# Side-chain changes in an antibody Fv against an *Agromyces* I36 protein

The target is a peptidase inhibitor family I36 protein from *Agromyces*, or possibly one domain of it: MQVRINQVLSEFPGGIQTAANEVSWGNGDVVLTIADPNSPSALSIGGCATGAHCVFSASNLTGSMMTFNSCATQSVAPLGAAVRSIANARSSVAVRAYNDLGALGSVTANSWANTSWATTKVGC

The starting binder is an antibody Fv, numbered sequentially along each chain: VH: QVQLQQSGPELVKPGVSVKISCKASGYKIRTSVIYWVKQRPGQGLEWIGWIIAGYRLIKYNEKFKGKATLTADTSSSTASMQLSSLTSEDSAVYFCARIHDEEESYWGQGTSVTVSS VL: DIVLTQSPASLAVSLGQRATISCRASESLIVDDEYEMNWYQQKPGQPPKLLIYRGSNLSSGIPARFSGSGSRTDFTLTINPVEADDVATYYCQQTRDEILTFGSGTKLEIK

Here is the predicted structure of the unmutated complex.
Amino acid sequence: MQVRINQVLSEFPGGIQTAANEVSWGNGDVVLTIADPNSPSALSIGGCATGAHCVFSASNLTGSMMTFNSCATQSVAPLGAAVRSIANARSSVAVRAYNDLGALGSVTANSWANTSWATTKVGC
Amino acid sequence: QVQLQQSGPELVKPGVSVKISCKASGYKIRTSVIYWVKQRPGQGLEWIGWIIAGYRLIKYNEKFKGKATLTADTSSSTASMQLSSLTSEDSAVYFCARIHDEEESYWGQGTSVTVSS
Amino acid sequence: DIVLTQSPASLAVSLGQRATISCRASESLIVDDEYEMNWYQQKPGQPPKLLIYRGSNLSSGIPARFSGSGSRTDFTLTINPVEADDVATYYCQQTRDEILTFGSGTKLEIK
């Protein structure tokens, strides 16, 4: 666990470790939560906080998670793995997935999907 | 300054394999889409495949499955393409390329591969 | 598979006039209200150079005399006015579904 946290902090500057398995950027604007079977889940779509959107390293909203509190298009690189599911816990906007080739698709408000897209950025 | 530097020209006999390298400088390749393009003399552009090194994601044009193998090494910032079982149909210029956020493209200088009997 | 049909194959235009190049896709290129259509310029012995992305947006450093337009399946690259430096082959490219397809190219010449 701590080895991976240290690697994330080194590779993605400006992060602060906020829990044993958690790194935050921009005062909670973006949060990486590395999968830990001892950590409790949030009471929202697959642990994605209400009002945010999230990406997951495994299908069905499992694995490591990144939480995005703003709609700015931002990198999923800290996840460290391909995105396999996306949760949109926002009430009114679609969450859009991208890579350098262009737009890949979207997840509607209050919804989630498994995905095989080669997602490198998300926004809304 | 972003640059893609490809390995030099190859003159080879049919049936061998070659490996073309594409070294990136001025950016990190871990989450970038690096793609490869074939251009035969006097012909257009044909996409071979792409790779995202940090996610170990690769997609091939079906025509090149079994012909091309894409790899990348993030520590050396190098993407590579191996072409196997070469025939005269494989004689072409091969490019590596990167698109940044759809808005900017960077291309290697091209690598000429000539397969002669 | 998405097929791009590019026309004309060659085009001769006088200096200072308008050049128009068409690209038609066999399927719609709209994803989330964005066009997955790009235009490239290639001069002999050089790699391709991006001119237009997402159907109509000018890439960095490209002169405003280049413009892209179109919707769904029908896209146009316009060069107005044509200058001597524009002698090249032009390619459309689509990127929908993480697959790259290039048009067959249009050679532009000055007459």

The site centers on the target's Asp100–Leu101 loop, which both antibody chains contact. The heavy chain also reaches target Glu11, Ala77, Ala81 and Ala82, while the light chain lies along target Arg96 and Gly102–Ser106.

Every structure and outcome here comes from computation, with nothing measured in the laboratory. Each mutant is built from and compared with the incumbent, the best design so far.

## Light-chain E34Y

Light-chain E34Y causes a large predicted loss. Glu34, in CDR-L1, only grazes target Tyr98 and Ala103. The mutant cannot be placed reliably on the target, so contacts offer no explanation.

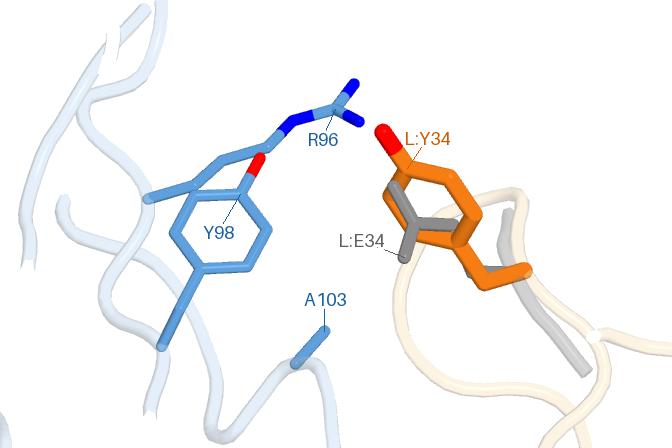
Light-chain E34Y near target Arg96, Tyr98 and Ala103, with the old side chain gray, the new one orange and target residues blue. Only one of the repeated predictions is pictured each time, with dashes for its possible hydrogen bonds; a bond that most other predictions lack is treated as absent in the text.

## Light-chain D32E

With light-chain D32E, predicted binding is unchanged. Asp32, in CDR-L1, packs against target Arg96 and Gly105 and hydrogen-bonds to Arg96 and Ser106. The longer glutamate forms a salt bridge with Arg96 and reaches Ala103, to no evident benefit.

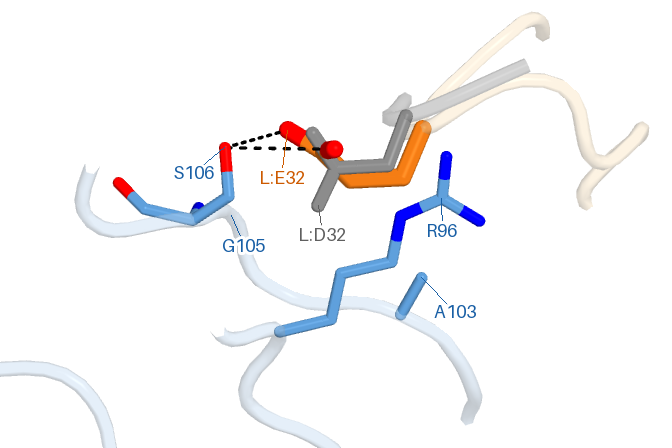
Light-chain D32E with target Arg96, Ala103, Gly105 and Ser106.

## Heavy-chain Y55R and light-chain D32K

Predicted affinity is far lower with heavy-chain Y55R and light-chain D32K, and no dependable pose emerges. The first removes a CDR-H2 ring from target Ala81 and Ala82, and the second introduces positive charge near target Arg96. Either could be responsible.

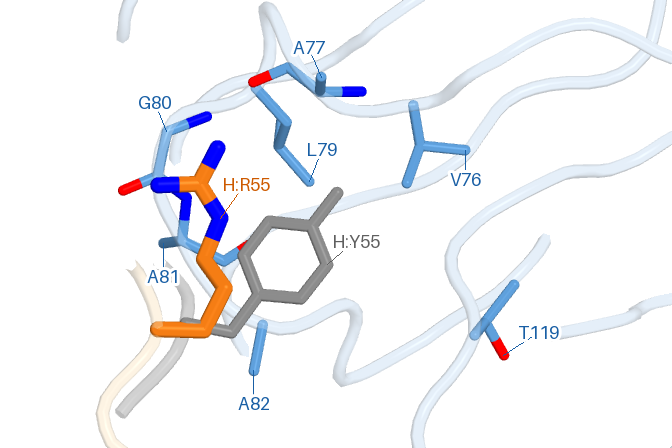
Heavy-chain Y55R overlaid on the incumbent's pose, near target Ala77, Ala81 and Ala82.

## Heavy-chain S32P and R98T

Heavy-chain S32P and R98T leave predicted binding about the same. Ser32 (CDR-H1) and Arg98 (CDR-H3) both skim target Asp100. Proline does likewise, while threonine makes no lasting contact. Heavy-chain Asp101 loses its backbone hydrogen bond to that aspartate without apparent cost.

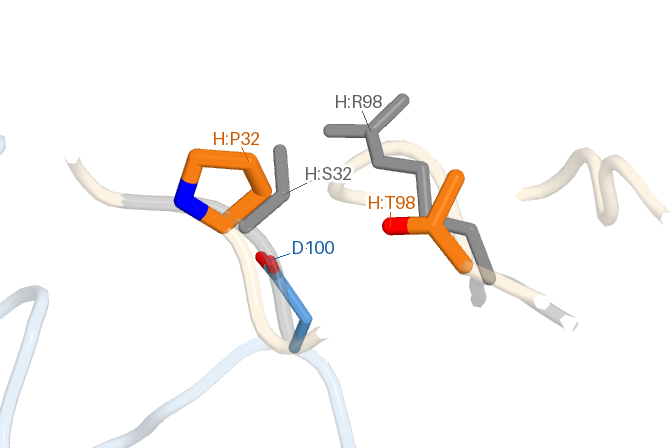
Heavy-chain S32P and R98T beside target Asp100.

## Heavy-chain E102G and light-chain I30L

Heavy-chain E102G with light-chain I30L gives a predicted gain and becomes the incumbent. In CDR-H3, glycine gives up the glutamate's contacts with target Gly102 and Ala103 but keeps the backbone-to-backbone hydrogen bond with target Asp100. Heavy-chain Thr31 gains packing against target Thr120.

Removing negative charge near Asp100 may help. Light-chain position 30, in CDR-L1, has no persistent target contact before or after, but it could shape its loop, so neither change can take sole credit.

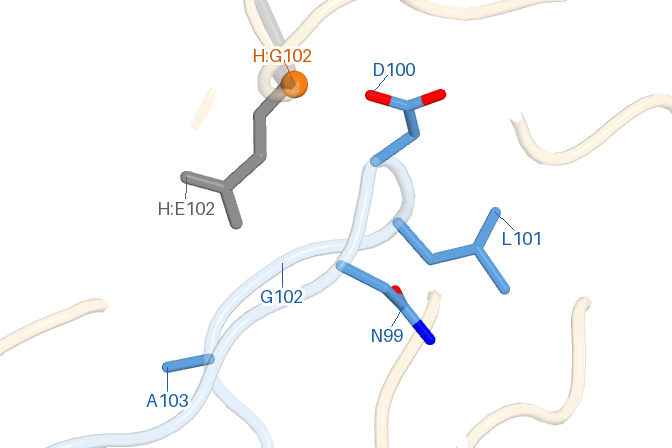
Heavy-chain E102G along the target segment from Asn99 to Ala103.

## Heavy-chain V33L

Predicted binding is improved by heavy-chain V33L, which is carried forward. Like valine, this CDR-H1 leucine packs against target Asp100 and Leu101 and hydrogen-bonds to Asp100 through its backbone. Packing with target Asn99 disappears, as do contacts from heavy-chain Thr31 to target Thr120 and heavy-chain Trp50 to target Leu101. Leucine may fit the loop more snugly, but the contacts alone do not explain the result.

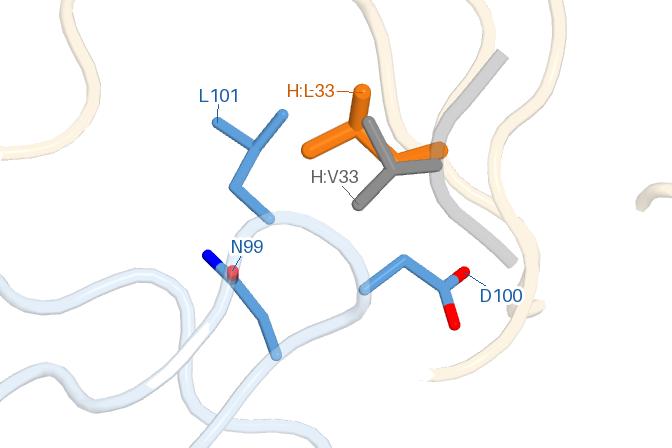
Heavy-chain V33L with target Asn99, Asp100 and Leu101.

## Heavy-chain I52V

Heavy-chain I52V has little effect on predicted affinity. Ile52, in CDR-H2, lightly touches target Ala118 and Thr120, and the shorter valine reaches only Ala118. Small shifts in packing elsewhere appear to be tolerated.

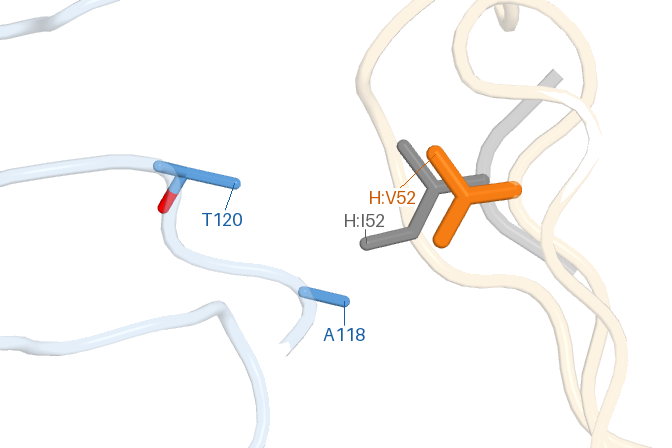
Heavy-chain I52V near target Ala118 and Thr120.

## Heavy-chain R30K

Predicted binding holds steady with heavy-chain R30K. Lysine preserves this CDR-H1 position's salt bridge to target Glu11 and also packs against it, suggesting that either positive side chain serves.

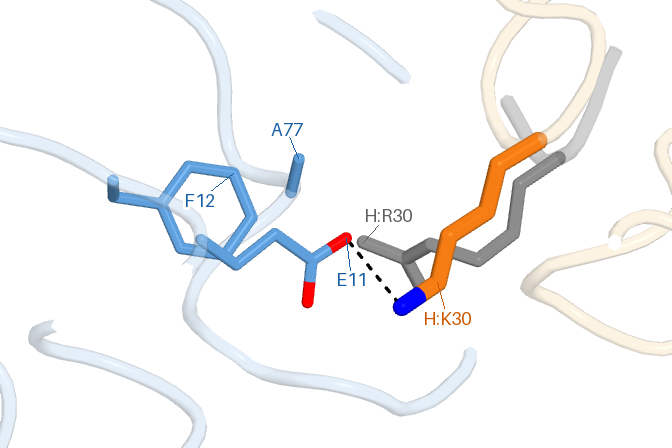
Heavy-chain R30K with target Glu11, Phe12 and Ala77.

## Heavy-chain T31Y

Predicted affinity is higher with heavy-chain T31Y, and this mutant replaces the incumbent. Thr31, in CDR-H1, packs against target Ala77. Tyrosine keeps that contact and extends to target Phe12, so its ring probably buries nonpolar surface beyond threonine's reach.

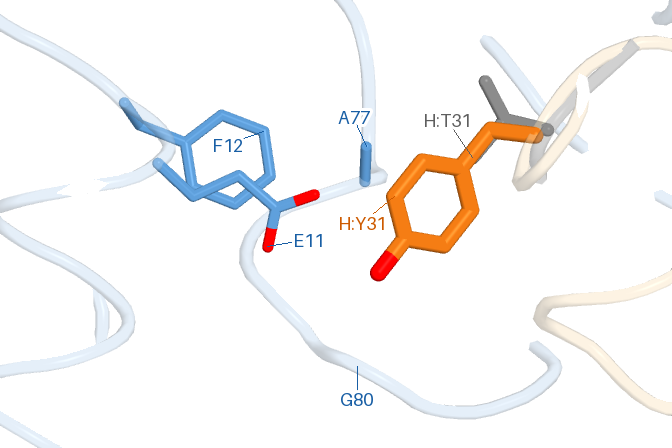
Heavy-chain T31Y with target Glu11, Phe12, Ala77 and Gly80.

## Light-chain D32L

Light-chain D32L is neutral for predicted binding. Leucine loses the hydrogen bond to target Ser106, keeps the packing against Arg96 and Gly105, and adds Ala103. An acid seems dispensable here.

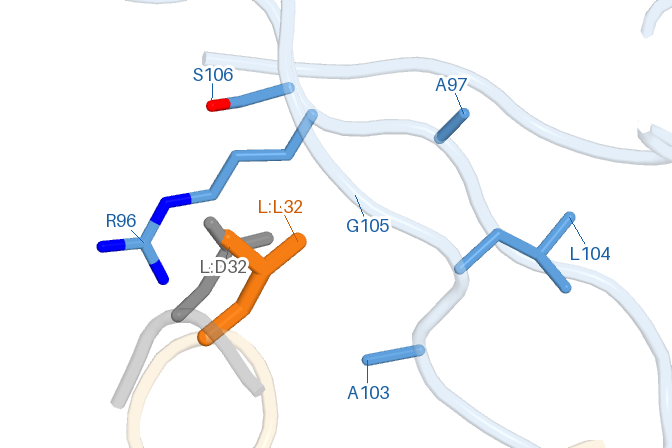
Light-chain D32L beside target Arg96 and Ala103–Ser106.

## Heavy-chain L33H and light-chain V31F

Combining heavy-chain L33H with light-chain V31F sharply reduces predicted binding. Histidine gains a hydrogen bond to target Asp100 and packs against Asn99, but loses leucine's packing against Asp100 and Leu101. In CDR-L1, phenylalanine keeps valine's contacts with target Ala103 and Leu104 and adds Gly105. Heavy-chain Tyr55 loses its contacts with target Ala77 and Thr120. Polarity at the first position or bulk at the second may be at fault.

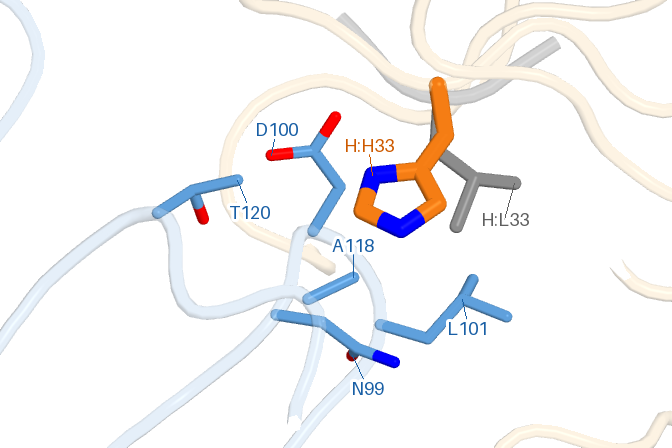
Heavy-chain L33H with target Asn99, Asp100 and Leu101.

## Heavy-chain I99R and light-chain D32V

Heavy-chain I99R with light-chain D32V yields no clear predicted difference. In CDR-H3, arginine keeps isoleucine's packing against target Asp100 but not Leu101, which heavy-chain Tyr35 now contacts, perhaps in compensation. Valine stays against target Arg96 and Gly105 and replaces the Ser106 hydrogen bond with packing.

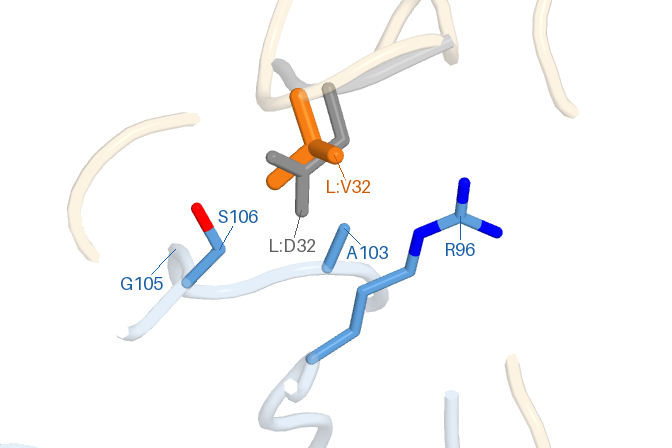
Light-chain D32V with target Arg96, Ala103, Gly105 and Ser106.

## Heavy-chain W50L

Heavy-chain W50L brings a predicted loss. Trp50, in CDR-H2, packs against target Ala118, whereas leucine merely brushes Leu101. Despite new contacts elsewhere, heavy-chain Leu33 loses its hydrogen bond and packing with target Asp100. The broad indole may both cover Ala118 and support that neighbor.

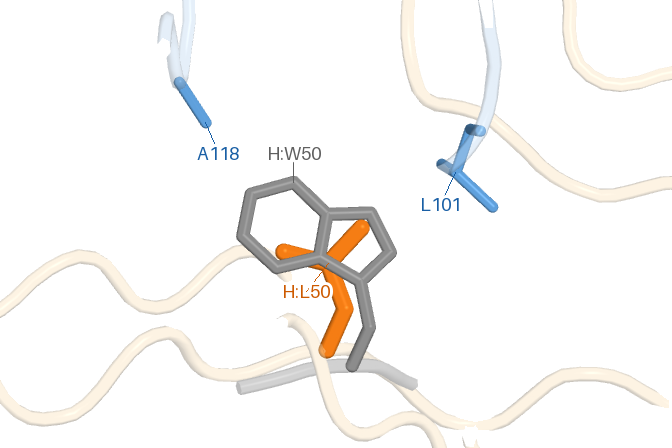
Heavy-chain W50L near target Leu101 and Ala118.

## Light-chain E98G

Predicted affinity is lower with light-chain E98G. Glu98, in CDR-L3, packs against target Leu104 and Trp117 and hydrogen-bonds to Asn99 and the Ala118 backbone. Glycine retains none of this, and heavy-chain Tyr55 also comes off target Ala81 and Ala82. The glutamate probably anchors the light chain through both its carbon stem and its carboxylate.

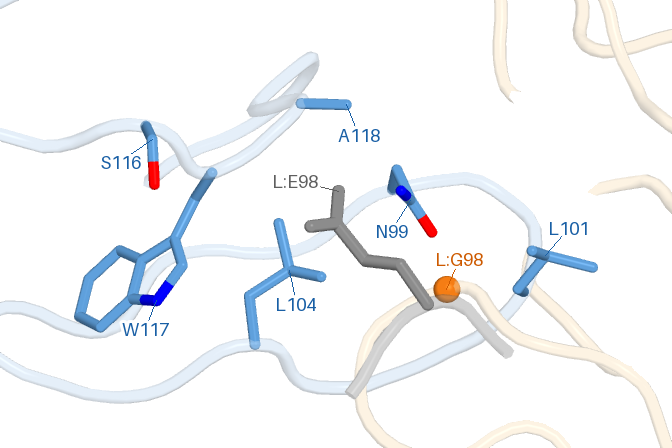
Light-chain E98G with target Asn99, Leu104, Trp117 and Ala118.

## Heavy-chain I52G

A large predicted loss follows heavy-chain I52G, although isoleucine only grazes target Ala118 and Thr120. With glycine, heavy-chain Tyr31 loses its packing against target Ala77, and heavy-chain Tyr55 loses its Ala77 hydrogen bond and Ala81 packing. Since valine is tolerated, a branched side chain here probably braces the neighboring loops.

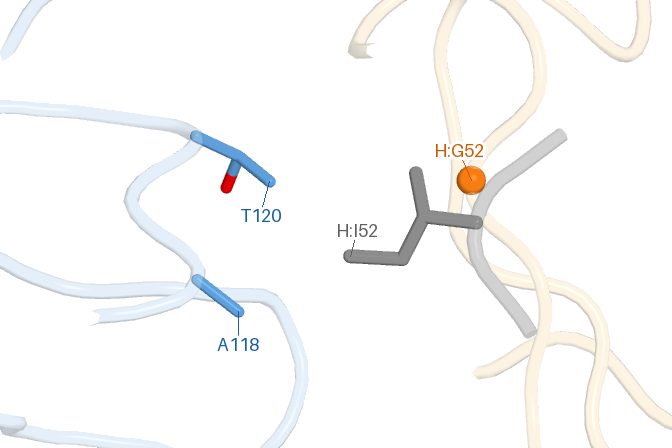
Heavy-chain I52G near target Ala118 and Thr120.

## Heavy-chain Y31G

Predicted binding is reduced by heavy-chain Y31G. Packing against target Phe12 and Ala77 gives way to faint contact with Asp100 and Thr120, and heavy-chain Tyr55 leaves target Ala81 and Ala82. Together with the threonine comparison, this suggests that the position benefits from covering both Phe12 and Ala77.

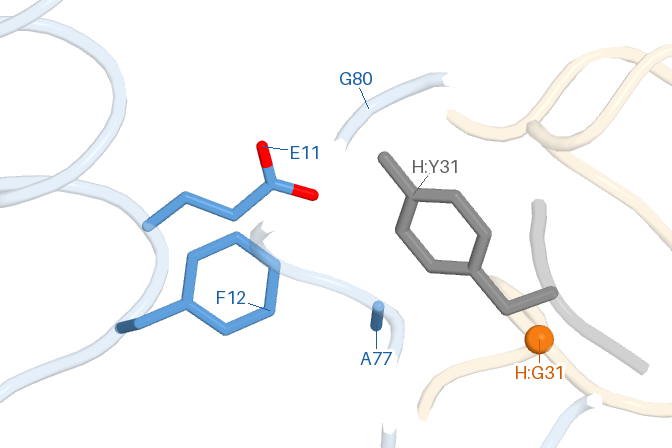
Heavy-chain Y31G with target Glu11, Phe12, Ala77 and Gly80.

## Light-chain D32Q

Light-chain D32Q leaves predicted affinity essentially unchanged. Glutamine keeps the packing against target Arg96 and Gly105, adds Ala103, and exchanges the Ser106 hydrogen bond for bonds to the Ala97 and Gly105 backbones. This position appears to accept several arrangements equally well.

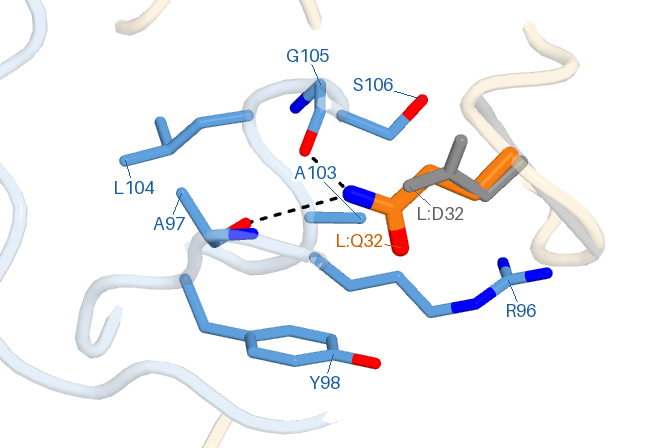
Light-chain D32Q with target Arg96, Ala97, Ala103, Gly105 and Ser106.

## The resulting design

The best design carries heavy-chain T31Y, V33L and E102G and light-chain I30L. Its interface is modelled with confidence, and its predicted binding is much improved over the start.

Its sequence is: VH: QVQLQQSGPELVKPGVSVKISCKASGYKIRYSLIYWVKQRPGQGLEWIGWIIAGYRLIKYNEKFKGKATLTADTSSSTASMQLSSLTSEDSAVYFCARIHDGEESYWGQGTSVTVSS VL: DIVLTQSPASLAVSLGQRATISCRASESLLVDDEYEMNWYQQKPGQPPKLLIYRGSNLSSGIPARFSGSGSRTDFTLTINPVEADDVATYYCQQTRDEILTFGSGTKLEIK

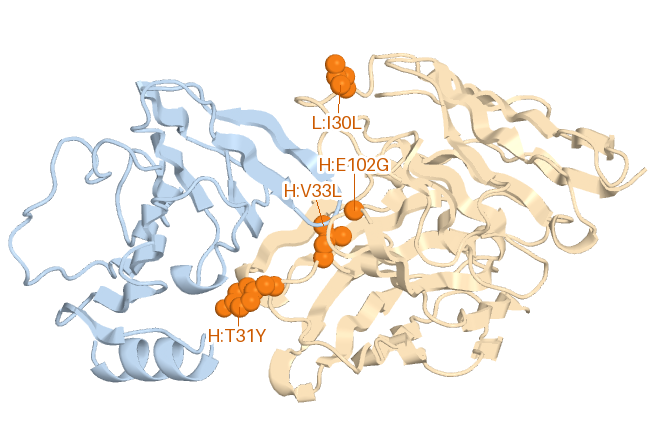
The final complex, with the target pale blue, the binder pale orange and side chains that differ from the start as orange spheres.

## What the target wants from a binder

The predictions favor nonpolar packing and backbone hydrogen bonds around target Asp100 and Leu101. Leucine suits heavy-chain position 33, and glycine suffices at heavy-chain 102, though it is tested only alongside light-chain I30L. Aromatic side chains are favored at heavy-chain 31, against target Phe12 and Ala77, and at heavy-chain 50, against target Ala118. Heavy-chain 52 calls for isoleucine or valine, and light-chain 98 for a glutamate that reaches target Asn99, Leu104, Trp117 and Ala118.

Heavy-chain Tyr55 covers target Ala81 and Ala82, and several mutants with lower predicted affinity loosen its contacts. Arginine or lysine at heavy-chain 30 pairs with target Glu11. Light-chain 32 accepts acidic, amide and aliphatic side chains, none with a predicted gain.

The predictions argue against glycine at heavy-chain 31, heavy-chain 52 or light-chain 98, leucine at heavy-chain 50, and tyrosine at light-chain 34. They also disfavor heavy-chain Y55R with light-chain D32K, and heavy-chain L33H with light-chain V31F, although the responsible change in each pair is unresolved.